User: The target is the bacterial transcriptional regulator MntR: MLTSTLEDYLEAIIILTKKNKKARIKDIGQHLKVKNPSVVSAVSTLIENGYARQKRYSHVELTQKGRIAAEQIHQKHKTIAKFLKDILKIDEHTAKKDACKIEHIISPQTYKKILLALEETER

The starting binder is a nanobody: EVQLVESGGGLVQPGGSLRLSCAASGFTFDPQSAAWFRQAPGKEREGVSGIRLQTGRTYYADSVKGRFTISSDNAKNTVYLQMNSLRPEDTAVYYCARTFDYLGPPLSPSSYDYWGKGTLVTVSS

Here is the predicted structure of the unmutated complex.
Amino acid sequence: MLTSTLEDYLEAIIILTKKNKKARIKDIGQHLKVKNPSVVSAVSTLIENGYARQKRYSHVELTQKGRIAAEQIHQKHKTIAKFLKDILKIDEHTAKKDACKIEHIISPQTYKKILLALEETER
Amino acid sequence: EVQLVESGGGLVQPGGSLRLSCAASGFTFDPQSAAWFRQAPGKEREGVSGIRLQTGRTYYADSVKGRFTISSDNAKNTVYLQMNSLRPEDTAVYYCARTFDYLGPPLSPSSYDYWGKGTLVTVSS
């Protein structure tokens, strides 16, 4: 079971990997606004659980298990943010902030209703 | 490792039917989209049909509407394409694809991250 904190790290790693080809400890800390010891601790936990591995020059790579988990979390964030912005008409900044919080706690039933609502606007 | 394996292709006469299957392994069940694409010799890969696996919503290219039906069996992690009233123009290699992204256009190849190797469908007399 992933904690919401570890989910944020997985999402940060996949975002940084897509942007820069590499996710370094320093960059993860800057992205999440946390200090390097916290990043090292979280990455160590991800490695122990098979989500990540650490390569030369202090960069972190996701395993296939880790990439799948990170993609799922990131998709959930994008979908919830779009619902808040497009359906509930929340400003983009607030929608993204709220989505970051909601994505960790939302039940599958509620998430499915959000998907159905988004599909209705597609006609 | 994630794998998508198509099956069910073959040779069939015009007016005939085939059912394609796409079995996925290496995924846990998640909200995701699946689709079928096809590519005829000398042509670009084109979207045929898509499905939002969480909600069941389906999408079809105009050229196949009313003849093709996409469906899924989530328990078997398998997506199907039932192809009826086949025409010579349906001859192509058919690929299945999947993505975690619910927001991209469902019949665009750029929306999909995971692809099968394809199965050949030939519709000929």

Where does it sit?

Reply: Against the target's helical stretches Q64 to K82 and Y111 to E122. Numbering runs sequentially along each chain. All structures and binding effects here are model predictions, not experimental findings.

User: The first step is D30S, Q54E and G104A. Binder D30 hydrogen-bonds to target Q72, Q54 rests on target L115, and G104 has no steady partner. Is the variant predicted to outperform the start?

Reply: Yes, and it becomes the baseline, the best design so far. S30 keeps the bond, E54 grazes target K112, and A104 stays uninvolved. Binder R52 gains a salt bridge to target E119, which may help, though no substitution can be credited alone.

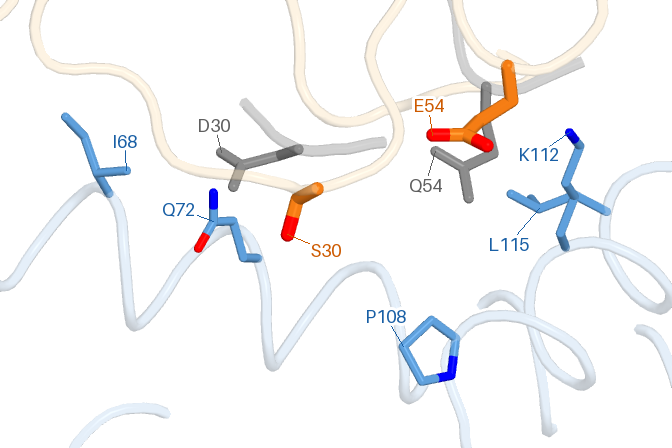
Q54E and D30S near target Q72, K112 and L115, with old side chains gray, new ones orange and target residues blue. Only one of the repeated predictions is pictured each time, with dashes for its possible hydrogen bonds; some don't hold up in repeat predictions, and the text doesn't count them.

User: Which way does predicted binding move with S30I and D101S? S30 bonds to target Q72, and D101 lies against target Q75.

Reply: It stays about flat, so the baseline stands. I30 only packs against Q72, while S101 hydrogen-bonds to Q75. The lost and gained bonds may offset each other.

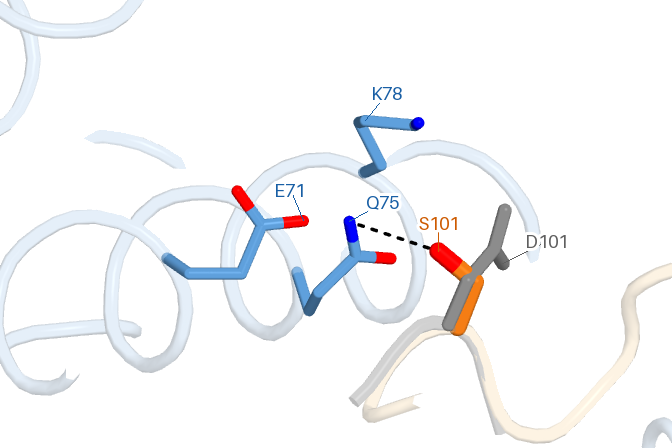
D101S beside target E71, Q75 and K78.

User: Take F100L, L103H and Y114Q in CDR3. F100 covers target I68 and Q72, L103 meets target L118 and E119, and Y114 bonds to target E71. Tighter or looser?

Reply: Looser, by prediction, so they are dropped. The pose shifts: L100 moves to E71, H103 reaches target K78 and T79, and Q114 loses contact. Removing both aromatic rings plausibly weakens the seat on that helix.

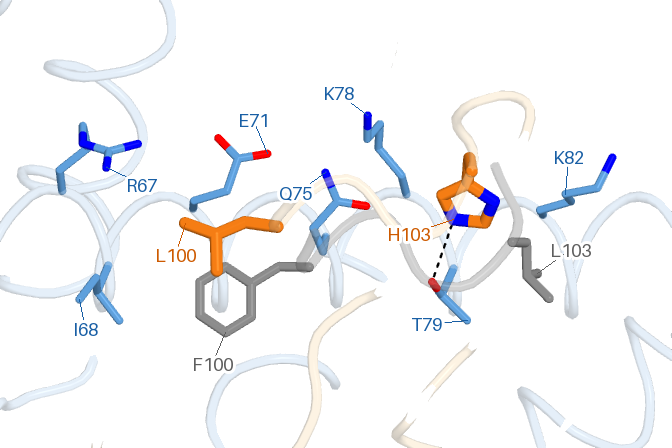
L103H and F100L near target I68, E71, K78 and T79.

User: Do E54F and Y102N reduce the predicted hold? E54 only grazes target K112, and Y102 leans on target L115.

Reply: No, it becomes firmer, and both are kept. F54 spreads over target P108, K112 and L115, while N102 scarcely reaches L115. The ring probably buries this largely nonpolar patch better than a carboxylate can.

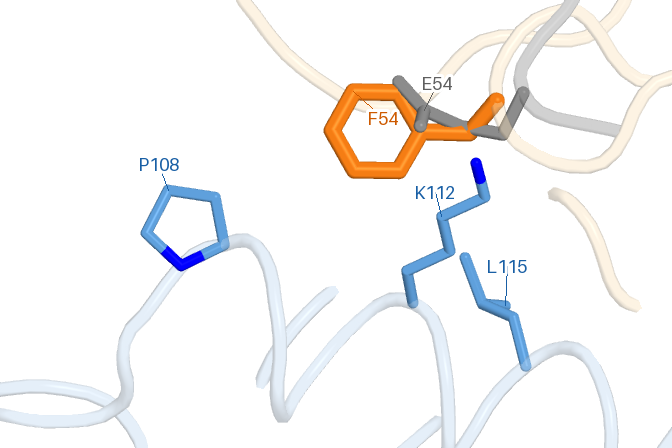
E54F beside target P108, K112 and L115.

User: Binder Q32 and S33 have no steady target contact. Should Q32E with S33V outperform the baseline?

Reply: No, it is predicted to underperform and is set aside. E32 hydrogen-bonds to target Y111, and V33 touches no target residue steadily. However, binder T28 and S30 lose their bonds to target Q72 as binder F29 moves against that helix, so rearranging CDR1 may cost more than it gains.

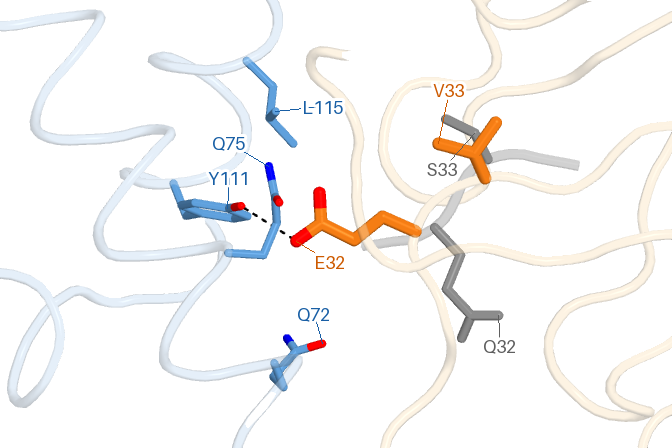
Q32E and S33V near target Q72, Q75 and Y111.

User: Where does predicted binding go with F29S, S30D and Q32E? F29 brushes target Q72, S30 bonds to it, and Q32 is unengaged.

Reply: Upward, giving a new baseline. S29 takes over the Q72 bond from position 30, and E32 bonds to target Y111. Binder N102 now hydrogen-bonds to target Q75, T79 and Y111. Since Q32E also appears in the preceding loss, its value seems to depend on its neighbors, perhaps on a small polar residue at 29.

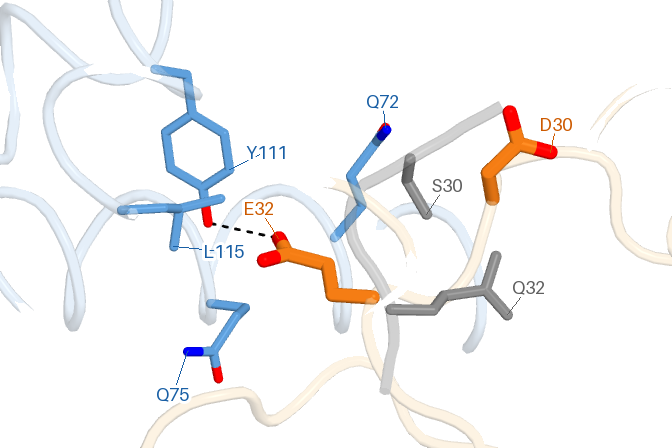
Q32E and S30D near target Q72, Q75 and Y111.

User: Consider S29F, F54L and N102Y. S29 and N102 make the bonds just described, and F54 covers target Y111 and L115. Is the modelled complex tighter or looser?

Reply: Far looser, so the baseline stays. L54 keeps the same partners, but F29 can only pack against target A69 and Q72. Y102 bonds to target E119 and the L115 backbone instead. Losing the polar network around Q72, Q75 and T79 is the likely cost.

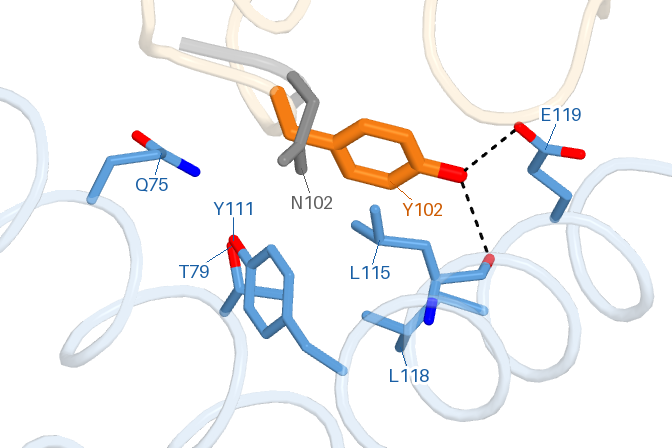
N102Y among target Q75, T79, Y111, L115 and E119.

User: Do F54N, N102Q and L103F weaken the expected hold? F54 and N102 sit as before, and L103 lies along target K78 and K82.

Reply: Yes, greatly, and they are discarded. No reliable placement emerges, so new contacts are unknown. A polar residue at 54 and longer or bulkier ones in CDR3 could each fit poorly.

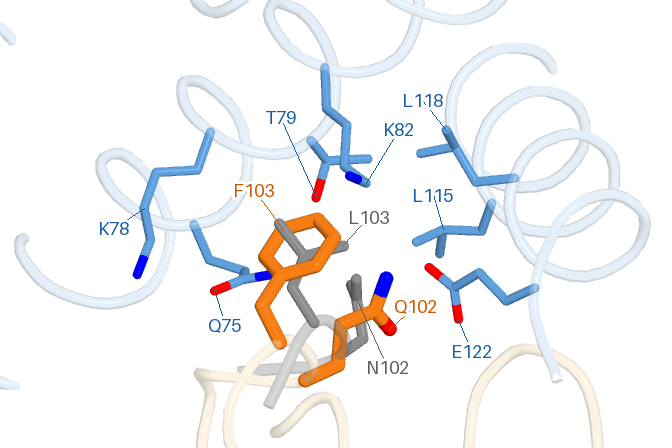
L103F and N102Q near target Q75, K78, T79 and K82.

User: Is F100L with L103R predicted to beat the baseline? F100 rests on target I68, E71 and Q72, and L103 on those lysines.

Reply: No, it falls far short, with no dependable pose, and is not kept. Arginine would bring positive charge to target K78 and K82, whose carbon stems presumably suit leucine, and position 100 gives up its ring.

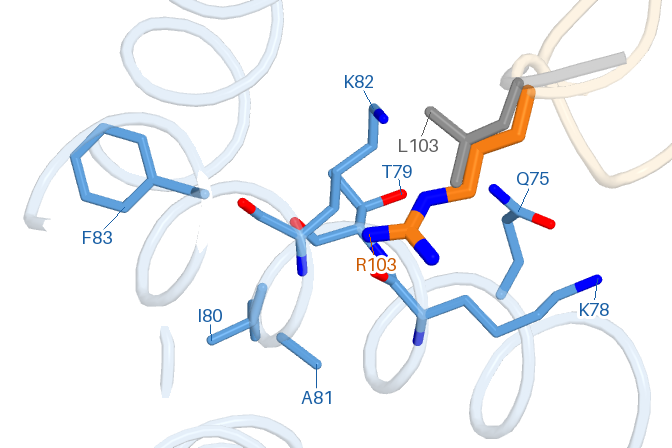
L103R overlaid on the baseline pose, near target K78, T79 and K82.

User: How does computed binding move with S29T, F100T and Y114Q? S29 bonds to target Q72, F100 packs beside it, and Y114 bonds to target E71.

Reply: Sharply downward, leaving the baseline in place. The binder's position is uncertain. Threonine keeps a hydroxyl at 29, so I suspect the lost aromatics more, as in the third step.

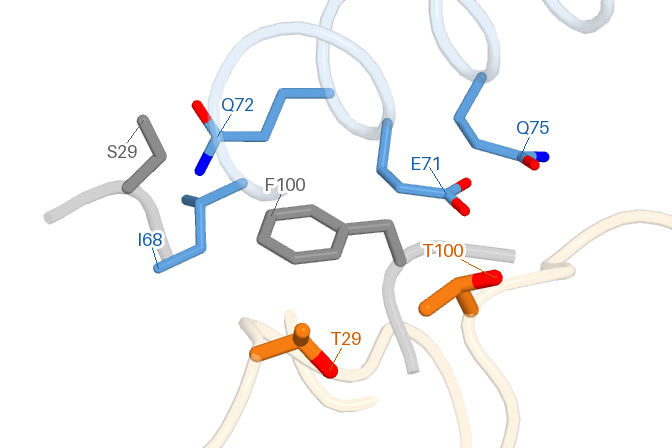
F100T and S29T near target I68, E71, Q72 and Q75.

User: What about F27L, T28M and D101L: tighter or looser? F27 touches target I68, T28 skims target K65 and I68, and D101 meets target Q75 and salt-bridges to K78.

Reply: Much looser in the prediction, with no trustworthy pose, so none is adopted. Leucine cannot pair with K78, and serine's earlier tolerance at 101 suggests polarity matters there. The CDR1 substitutions could equally be responsible.

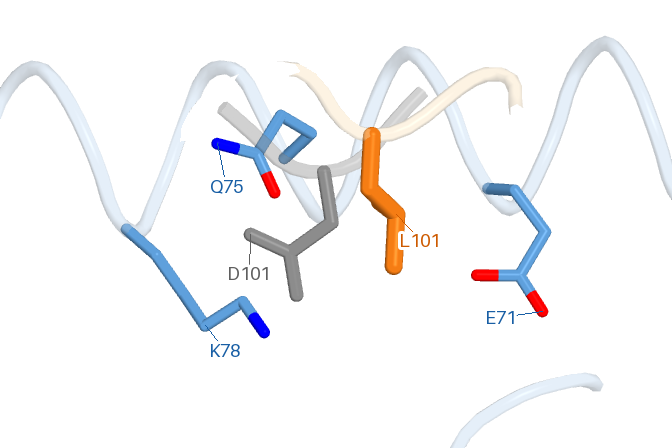
D101L beside target E71, Q75 and K78.

User: Do S33V and R52H loosen the predicted hold? S33 has no steady partner, and R52 now barely reaches target E119.

Reply: No, it firms up, and both join the baseline. H52 settles on target L115, where a compact ring may serve better than a loosely engaged arginine. V33 still makes no steady contact, so any contribution is probably indirect. The gain comes despite N102 losing its bond to target Y111.

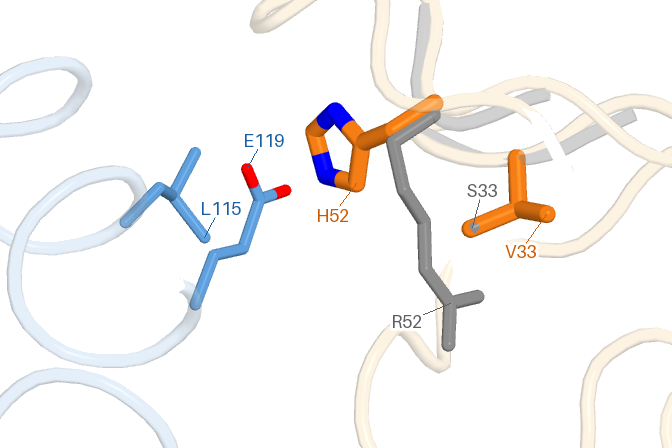
R52H and S33V near target L115 and E119.

User: Should D30L, H52W and T55R outperform that design? D30 grazes target Q72, H52 lies on target L115, and T55 packs on target L115, L116 and E119, bonding to the last.

Reply: No, the prediction is far worse and they are rejected. Without a credible pose, I can only infer that tryptophan and arginine may crowd the surface around L115.

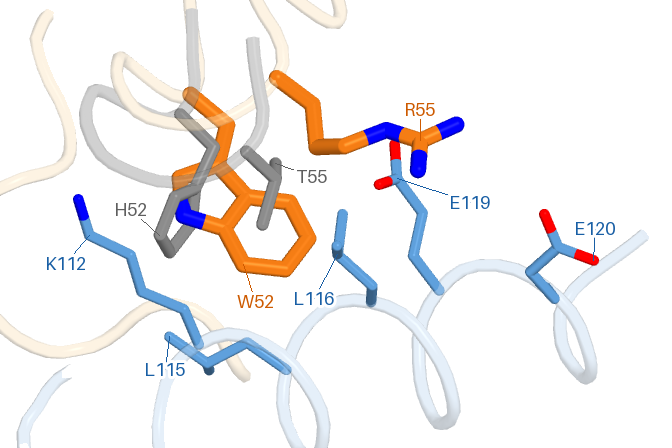
T55R and H52W near target L115, L116 and E119.

User: Which direction does modelled binding take with E32D and N102S? E32 bonds to target Y111, and N102 to target T79.

Reply: Steeply downward, so the baseline holds. D32 only brushes target Q75 and Y111, while S102 bonds to Q75 instead of T79. Both stay polar but are shorter, suggesting that reach matters.

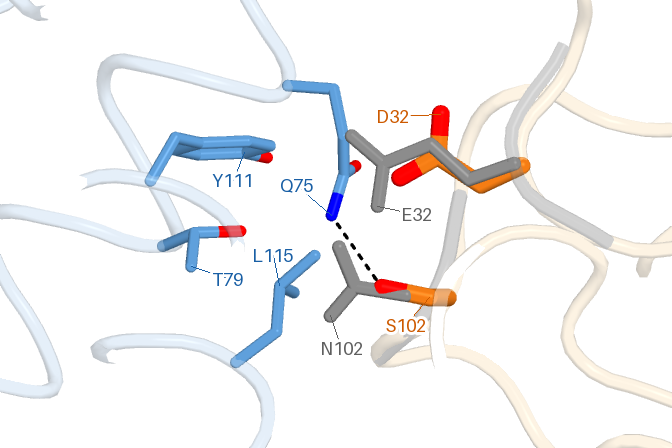
N102S and E32D near target Q75, T79 and Y111.

User: With G26S, F27L and L103P, is binding expected to be tighter or looser? G26 and F27 skim target I68, and L103 lies on target K78 and K82.

Reply: Far looser, with no convincing pose, so they are left out. Proline would shrink the lysine contact and constrain CDR3, though the CDR1 pair might also distort its own loop.

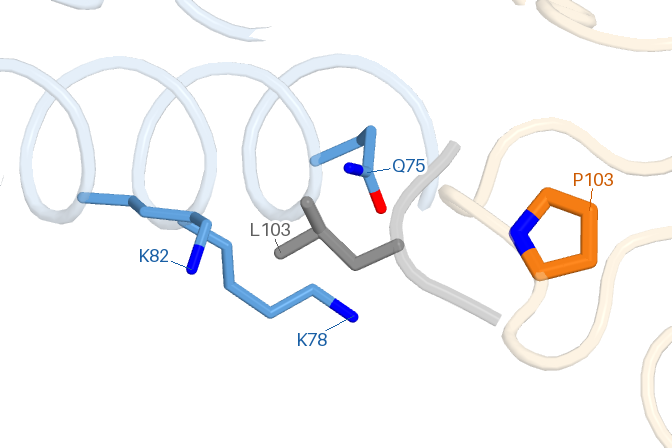
L103P overlaid on the baseline pose, near target Q75, K78 and K82.

User: Which design comes out best overall?

Reply: The one from the S33V and R52H step, predicted to bind far better than the start, with a confidently modelled interface: EVQLVESGGGLVQPGGSLRLSCAASGFTSDPEVAAWFRQAPGKEREGVSGIHLFTGRTYYADSVKGRFTISSDNAKNTVYLQMNSLRPEDTAVYYCARTFDNLAPPLSPSSYDYWGKGTLVTVSS

It carries F29S, Q32E, S33V, R52H, Q54F, Y102N and G104A, with position 30 back to aspartate.

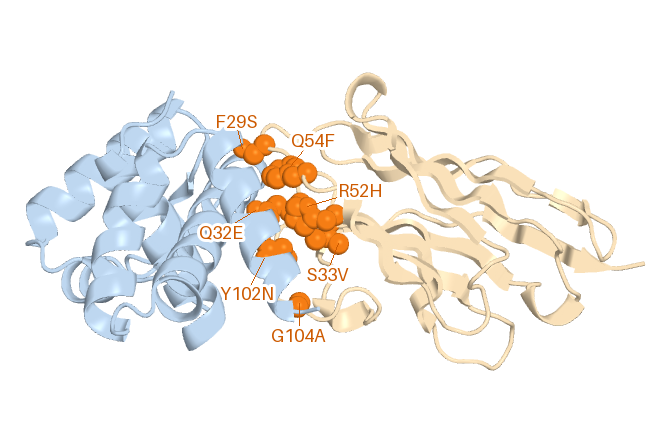
The final complex, with the target pale blue, the binder pale orange and side chains that differ from the start as orange spheres.

User: What does this target want from a binder?

Reply: The predictions favor packing on both helices, with polar side chains of the right length between them. Around target L115, that means moderate rings at binder 52 and 54 and a compact T55, with binder R57 pairing with target E122. On the other helix, they favor aromatic F100 over target I68, E71 and Q72, Y114 bonding to E71, and nonpolar L103 along K78 and K82. The polar links are binder S29 to target Q72, E32 to Y111, D101 to K78 and N102 to T79.

They disfavor losing the ring at 100, replacing L103, shortening 32 and 102, making 101 greasy, or adding bulk at 52 and 55. Because substitutions always come in groups here, each single-position preference remains an inference.